Mutations in a minibinder against the ribonuclease P protein component of Hoyosella

The target was the Hoyosella ribonuclease P protein component, possibly a single domain of it: MLPPANRIRSHREFTKTVRGGVKVGQRDIVLYILRSDETELARTGGPRFGLIVSKAVGNAVERHRVSRVLRHAISRVCANVDWRADVVVRALPRSRDSSYFEMIHQLERGLSRADVLAGAR

The starting binder had this sequence: RRRRRRGLLNGDAENEEEAEEAFQAMDEYYDRIVNSDDPEQAEEDYEFLEFGAAFYVEELGIDEDYTDDFLRDLRRRIQ

Structure prediction before any mutation:
């Protein structure tokens, strides 16, 4: 779904983002956002995203749907996100009922609050 | 040592290195949590490990039954 260059794939990157990033809550998701500013230029493919869709969201079918909806929403906003940003998106239980459109809006609001969305300033 | 870890990937060979790091991290967190003198910190670390497990299944293709059993065992050890 997302190109490999736009995915968080390692435990190290995941940990840095979740434990060291800023936490921005929305209605159906929480964002953890870390902006890399040093020698991260070796990863020049743009922003990177990871997902947490735990059992709190629902059963396997429901989680798979939420994951697909989120990945599509992330793909839509990805081009407008600061290329240095690592973003982990955690689905909350209410995300089970969220639409693609609602996910895009929540992503945009959360990213804007963390000042990593282009065109916000 | 875990001899069956290589069979816990859903055929996604490109993730083997990342998966090995994830398994090592899970083991390190397990030990930290079990040996913790700080219940509040242990619970925070457990919650982080839950987030990590969901991430590993989704992004790395690590076997969900394995991560479920891992977390269930750990919860029993610290309650």
């Amino acid at each position: 779904m997302l190109p490999p260059a736009n995915r968080i794939r390692s435990h190290r990157e995941f940990t840095k983002t979740v434990r060291g990033g800023v936490k921005v809550g929305q209605r159906d998701i929480v964002l953890y956002i870390l902006r890399s500013d040093e020698t991260e230029l070796a990863r020049t493919g743009g922003p990177r995203f990871g997902l947490i869709v735990s059992k709190a969201v629902g059963n396997a079918v429901e989680r798979h749907r939420v994951s697909r909806v989120l990945r599509h929403a992330i793909s839509r906003v990805c081009a407008n996100v600061d290329w240095r940003a690592d973003v982990v998106v955690r689905a909350l239980p209410r995300s089970r009922d969220s639409s693609y459109f609602e996910m895009i809006h929540q992503l945009e609001r959360g990213l804007s609050r963390a000042d990593v969305l282009a065109g916000a300033r | 040592r875990r001899r069956r870890r290589r069979g816990l990937l859903n055929g996604d060979a490109e993730n083997e290195e990342e998966a090995e790091e994830a398994f090592q991290a899970m083991d390190e967190y397990y030990d930290r949590i079990v040996n913790s003198d700080d219940p509040e910190q242990a619970e925070e670390d457990y919650e982080f490990l839950e987030f990590g497990a969901a991430f590993y299944v989704e992004e790395l293709g690590i076997d969900e039954d394995y991560t479920d059993d891992f977390l269930r065992d750990l919860r029993r050890r610290i309650q």

All structures and binding effects described here were predicted by computation, and none was measured experimentally.

The first mutant changed the binder's glutamate 59 to leucine, and the modelled interaction became much weaker. Glu59, in the second helix, had formed a salt bridge with target Arg71. Leucine cannot make that pairing, and its branched shape may have fitted poorly, but the mutant could not be placed reliably enough to establish a cause.

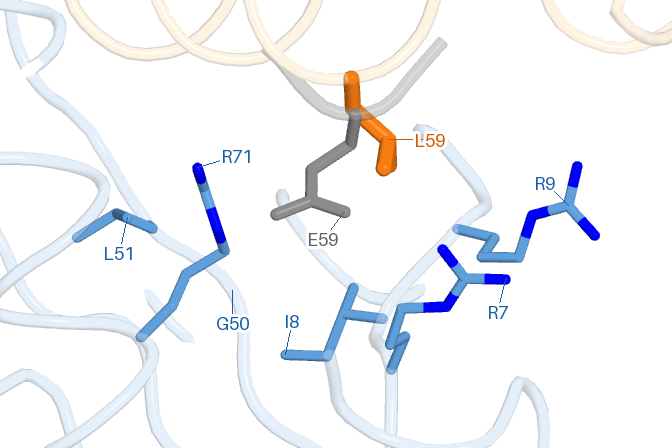
Glutamate 59 to leucine near target Arg7, Leu51 and Arg71, with the old side chain in gray, the new one in orange and target residues in blue. In every panel, a dashed line is a polar contact in that particular model; the discussion ignores those that don't recur across predictions.

Changing phenylalanine 48 to glycine and tyrosine 56 to asparagine made the modelled interface deteriorate sharply. In the binder's second helix, Phe48 had rested against Phe14, Thr15, Val18 and Arg19 of a target helix, and Tyr56 had hydrogen-bonded to target His11. Both replacements removed an aromatic ring, probably leaving this surface poorly covered, and no dependable binding mode emerged.

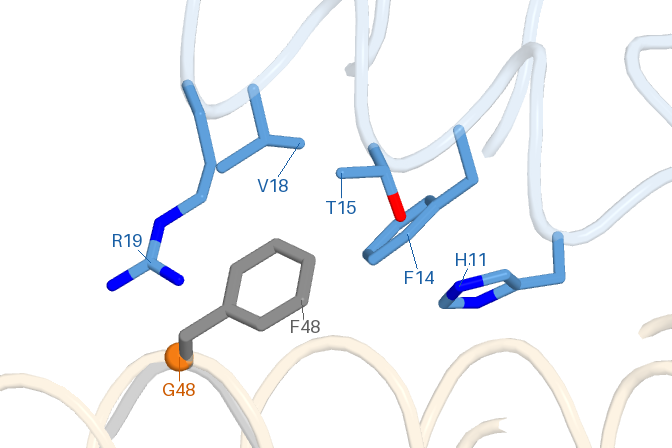
Phenylalanine 48 to glycine, overlaid on the earlier design's pose, beside target Phe14, Thr15, Val18 and Arg19.

The next mutant combined phenylalanine 48 to histidine, phenylalanine 51 to leucine and glutamate 58 to lysine. Its modelled interaction was far weaker, and its position on the target was uncertain. Binder Phe51 had lain against target Ile52 and Arg90, while Glu58 had a hydrogen bond to target Ser67 and a salt bridge to Arg71. Lysine would be expected to repel that arginine, and histidine is more polar than Phe48, but the individual effects could not be separated.

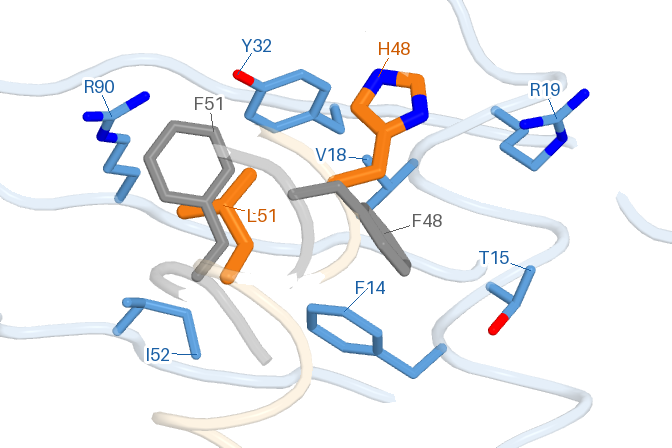
Phenylalanine 48 to histidine and phenylalanine 51 to leucine, with target Phe14, Val18, Ile52 and Arg90.

With glutamate 44 to glutamine and phenylalanine 51 to glutamine, the modelled interface deteriorated greatly. Binder Glu44 had only grazed target Arg19, so a polar amide replacing the ring beside target Ile52 seemed the likelier cause. The complex was too uncertain to confirm this.

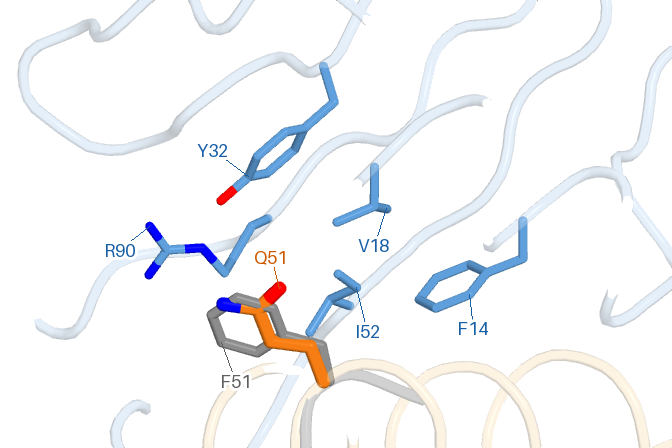
Phenylalanine 51 to glutamine, superimposed on the earlier design's pose, near target Tyr32, Ile52 and Arg90.

Mutating glutamate 44 to alanine left the modelled interaction essentially unchanged, and the starting sequence remained the best design so far. The binder lost its marginal contact with target Arg19, and a few contacts shifted elsewhere, including a new hydrogen bond from binder Glu21 to the backbone of target His11. Glu44 apparently contributed little.

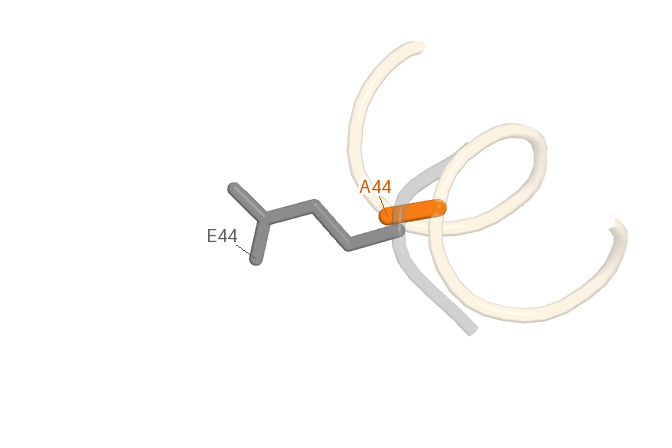
Glutamate 44 to alanine, with no target residue near enough to be drawn.

Glutamate 14 to aspartate, in the binder's first helix, also made no appreciable difference to the modelled interface and was not kept. Glu14 had held target Arg9 through a salt bridge and a backbone hydrogen bond, whereas the shorter aspartate scarcely reached it. That pairing therefore seemed dispensable.

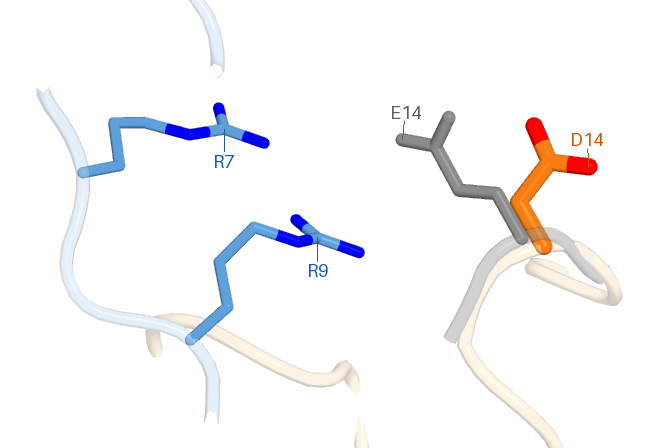
Glutamate 14 to aspartate, beside target Arg7 and Arg9.

When glycine 52 was changed to proline, the modelled interaction weakened drastically. Binder Gly52 had just brushed target Phe14, and the mutant had no well-defined placement. Proline lacks a backbone amide hydrogen and may have distorted the second helix, which carried much of the interface.

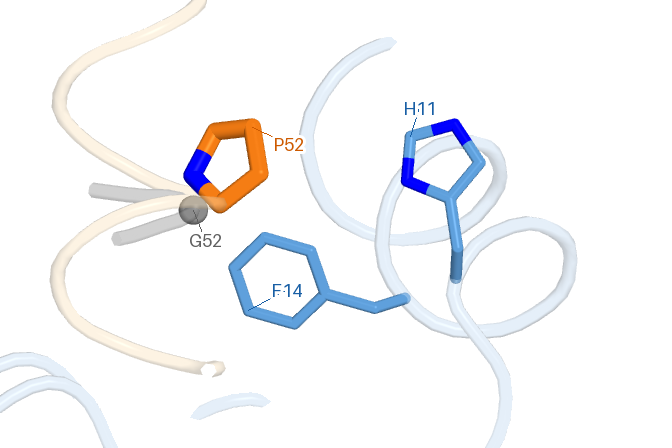
Glycine 52 to proline, near target His11 and Phe14.

Asparagine 15 to glycine, together with aspartate 68 to asparagine, weakened the modelled interaction. Binder Asn15 had hydrogen-bonded to target Arg9, and Asp68, in the third helix, had paired with target Lys55. Both contacts dwindled, and the salt bridge from binder Glu64 to Lys55 disappeared too. New hydrogen bonds between binder Glu59 and target Arg9 and Leu51 apparently did not compensate.

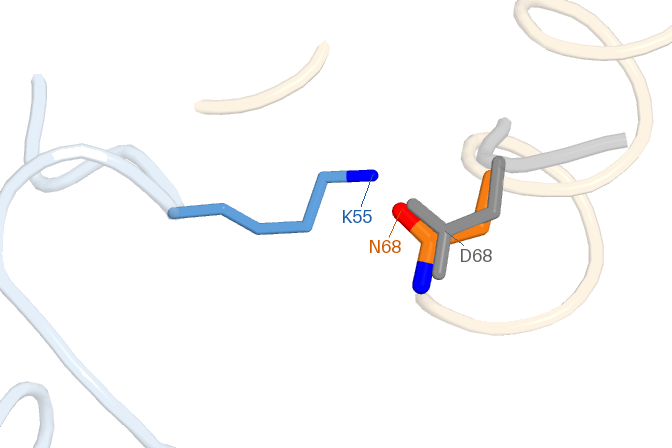
Aspartate 68 to asparagine, beside target Lys55.

The mutation of phenylalanine 48 to tyrosine caused a large deterioration of the modelled interface. The ring still lay against target Phe14, Thr15, Val18 and Arg19, and even added a hydrogen bond to Thr15, so the contacts did not explain the result. One possibility was that the hydroxyl was costly to accommodate on this partly nonpolar surface.

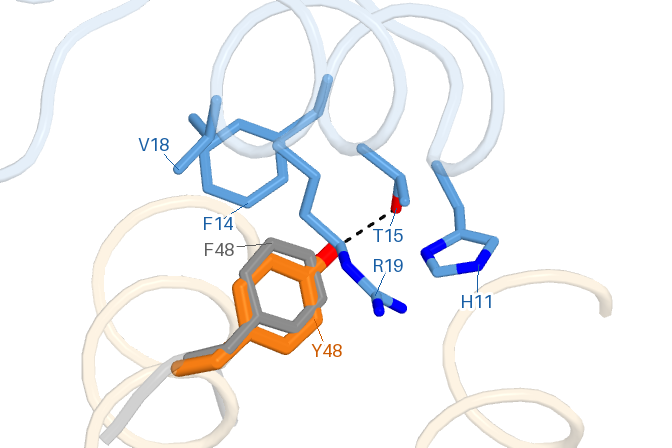
Phenylalanine 48 to tyrosine, with target Phe14, Thr15, Val18 and Arg19.

A mutant carrying alanine 22 to glutamine and glutamate 59 to glutamine had a much weaker modelled interaction. Binder Ala22 had been in faint contact with target His11, where a longer side chain might have been crowded. Gln59 gave up the charge that had paired with target Arg71 while remaining polar. With no trustworthy arrangement of the complex, neither mutation could be singled out.

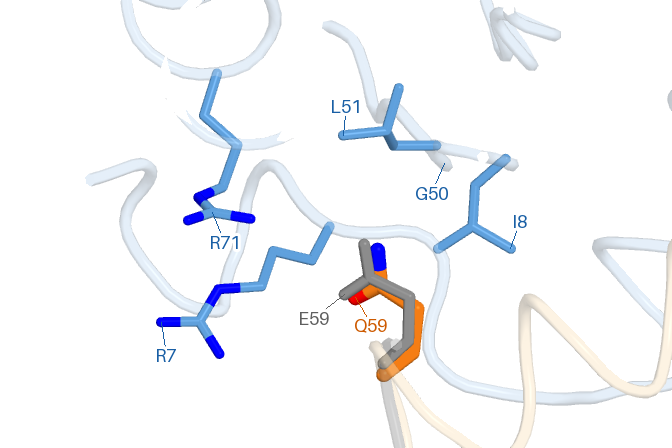
Glutamate 59 to glutamine, near target Arg7, Gly50, Leu51 and Arg71.

Phenylalanine 48 to tyrosine, phenylalanine 55 to tyrosine and glutamate 58 to leucine together made the modelled interface deteriorate severely. Binder Phe55 had nestled against target Ile8, Arg9 and Phe14, and leucine could not reproduce the polar bonds of Glu58 to target Ser67 and Arg71. The binding mode was unresolved, and since Tyr48 alone had been very damaging, little could be concluded about the other mutations.

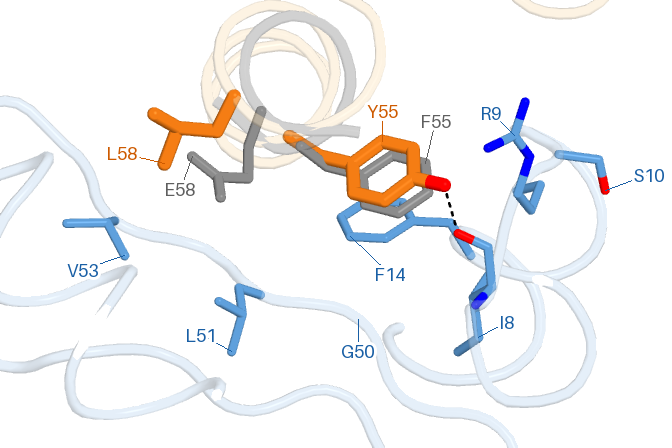
Phenylalanine 55 to tyrosine and glutamate 58 to leucine, with target Ile8, Arg9, Phe14, Leu51 and Val53.

Pairing phenylalanine 48 to tyrosine with glycine 52 to glutamine gave a far weaker modelled interaction. Binder Tyr48 again hydrogen-bonded to target Thr15, and Gln52 reached target Phe14. Elsewhere, binder Asp45 lost its salt bridge to target Arg19, and binder Phe55 its contact with target Arg9. Glutamine did not rescue the tyrosine, but its own effect remained unclear.

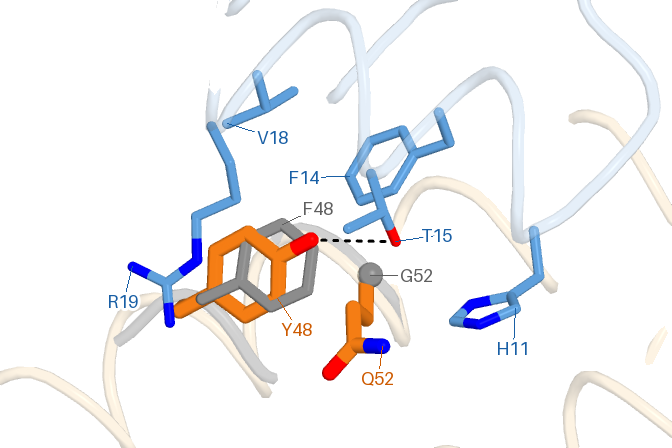
Phenylalanine 48 to tyrosine and glycine 52 to glutamine, near target Phe14, Thr15, Val18 and Arg19.

The modelled interface deteriorated heavily with alanine 25 to glycine, phenylalanine 48 to glutamine and aspartate 68 to phenylalanine. These mutations removed a binder methyl group that had touched target His11, the ring covering target Phe14 and Val18, and the charge paired with target Lys55. No reliable complex was predicted, and any of the losses could have contributed.

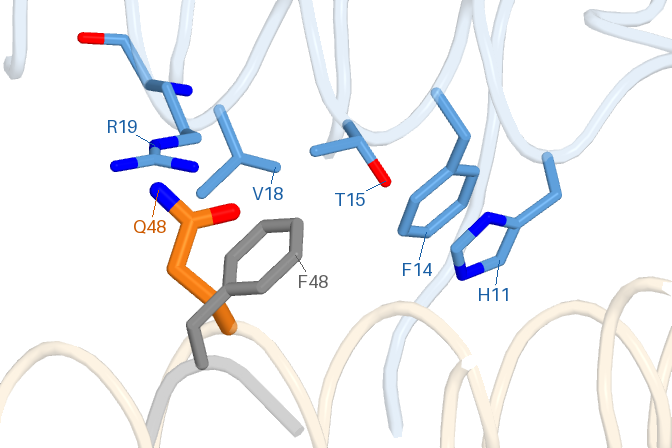
Phenylalanine 48 to glutamine, beside target Phe14, Thr15, Val18 and Arg19.

Changing phenylalanine 51 to leucine and glutamate 64 to methionine strengthened the modelled interaction, and this mutant became the best design so far. Binder Leu51 kept the nonpolar contact with target Ile52, though not that with Arg90. In the third helix, Met64 lay against target Lys55 and Arg63, replacing salt bridges, perhaps by using the hydrocarbon portions of those side chains. Binder Glu58 also gained contact with target Leu51, and Glu59 hydrogen-bonded to that residue's backbone. The gain could not be assigned to either mutation alone.

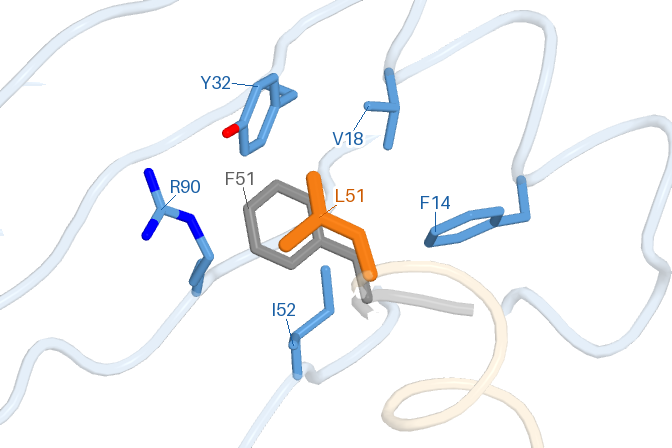
Phenylalanine 51 to leucine, with target Tyr32, Ile52 and Arg90.

On that background, glycine 52 to alanine improved the modelled interface and was carried forward. Where the binder's glycine had hardly met target Phe14, the new methyl group sat against the ring. It probably filled a small gap, and alanine also favors a helix more than glycine or proline does.

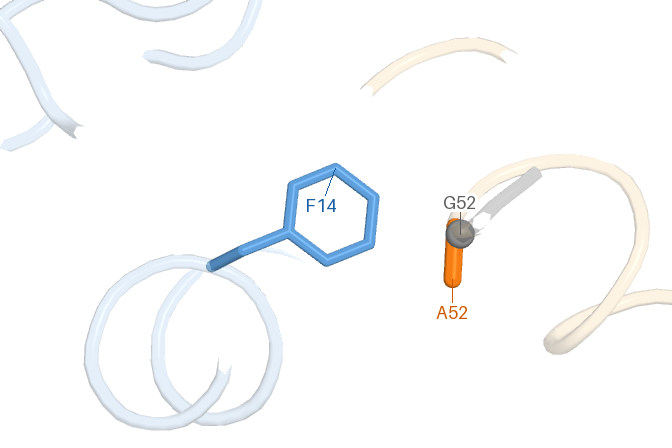
Glycine 52 to alanine, next to target Phe14.

Leucine 51 to glutamate made the modelled interaction much weaker than in the best design so far, where binder Leu51 touched both Ile52 and Arg90 of the target. Glutamate kept those contacts and added a hydrogen bond to target Tyr32 and a salt bridge to Arg90, so the contacts alone did not account for the loss. Stripping water from a charge beside Ile52 may have cost more than these bonds returned, consistent with the poor result of the mutant containing Gln51.

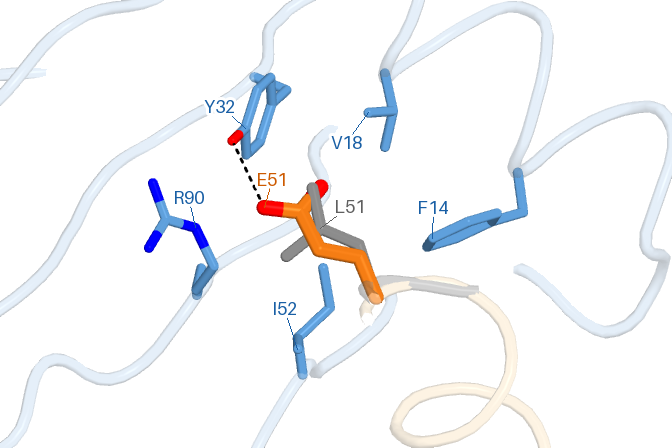
Leucine 51 to glutamate, near target Tyr32, Ile52 and Arg90.

Tyrosine 30 to arginine, alanine 54 to asparagine and glutamate 59 to methionine together improved the modelled interface over the best design so far, and were all retained. Binder position 30 had no persistent target contact before or after. Asn54 kept alanine's contact with target Ser54 and added a hydrogen bond to Arg63. Met59 exchanged its predecessor's bonds to target Arg71 and the Leu51 backbone for packing against target Arg7, Gly50 and Leu51. Binder Phe55 and Glu58 gained contacts with target Gly50 and Val53, respectively, while the salt bridge between binder Asp45 and target Arg19 was lost, as was the contact between binder Met64 and target Lys55. The charge at position 59 was thus not indispensable. Flexible, unbranched methionine may have fitted where leucine did not, although the accompanying mutations prevented a direct comparison.

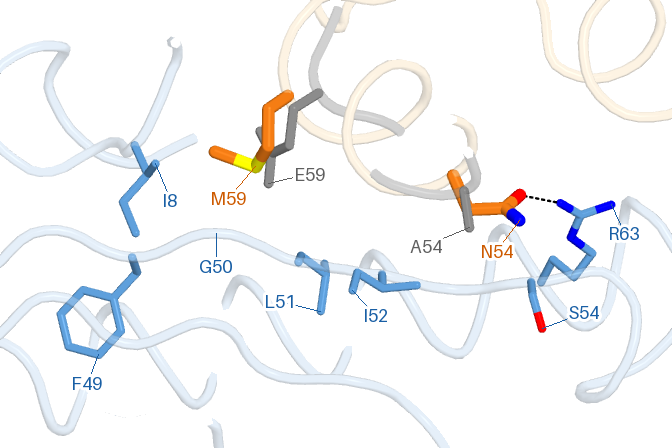
Glutamate 59 to methionine and alanine 54 to asparagine, with target Gly50, Leu51, Ser54 and Arg63.

This mutant was the best design overall, with a confidently predicted interface and a modelled interaction far stronger than at the start. It carried Arg30, Leu51, Ala52, Asn54, Met59 and Met64 in the following sequence: RRRRRRGLLNGDAENEEEAEEAFQAMDEYRDRIVNSDDPEQAEEDYEFLELAANFYVEMLGIDMDYTDDFLRDLRRRIQ

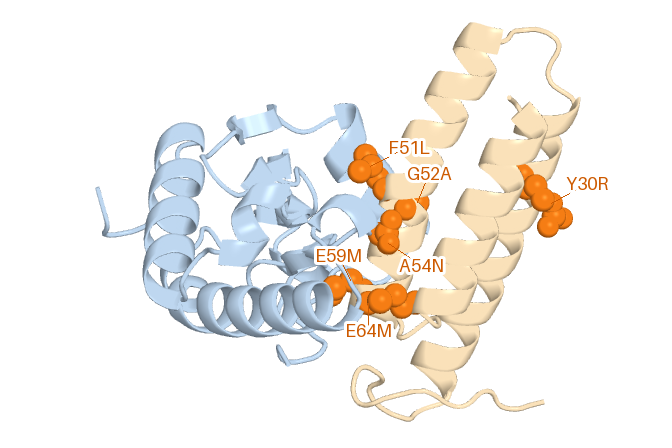
The whole final complex, with the target in pale blue, the binder in pale orange and side chains differing from the start as orange spheres.

Overall, the predictions favored a binder whose second helix presented well-fitting nonpolar side chains. They favored phenylalanine at position 48 over target Phe14, Thr15, Val18 and Arg19, a hydrophobic residue such as leucine at 51 against target Ile52, and alanine at 52 against target Phe14. The best design also retained Phe55 against target Ile8, Arg9 and Phe14, Tyr56 bonded to target His11, and Glu58 bonded to target Ser67 and Arg71, although none of these was tested alone. Asparagine at 54 and methionine at 64, both reaching target Arg63, and methionine at 59 beside target Gly50 and Leu51 were favored only in combination with other mutations. Binder positions 14 and 44 tolerated the changes tried.

The predictions disfavored every mutant that replaced binder Phe48, even with tyrosine, along with those placing a polar or charged side chain at 51, proline at 52, or leucine at 59. Although the target site was rich in arginine, an additional salt bridge or hydrogen bond was no guarantee of stronger predicted binding, particularly where it brought a polar group onto a nonpolar patch.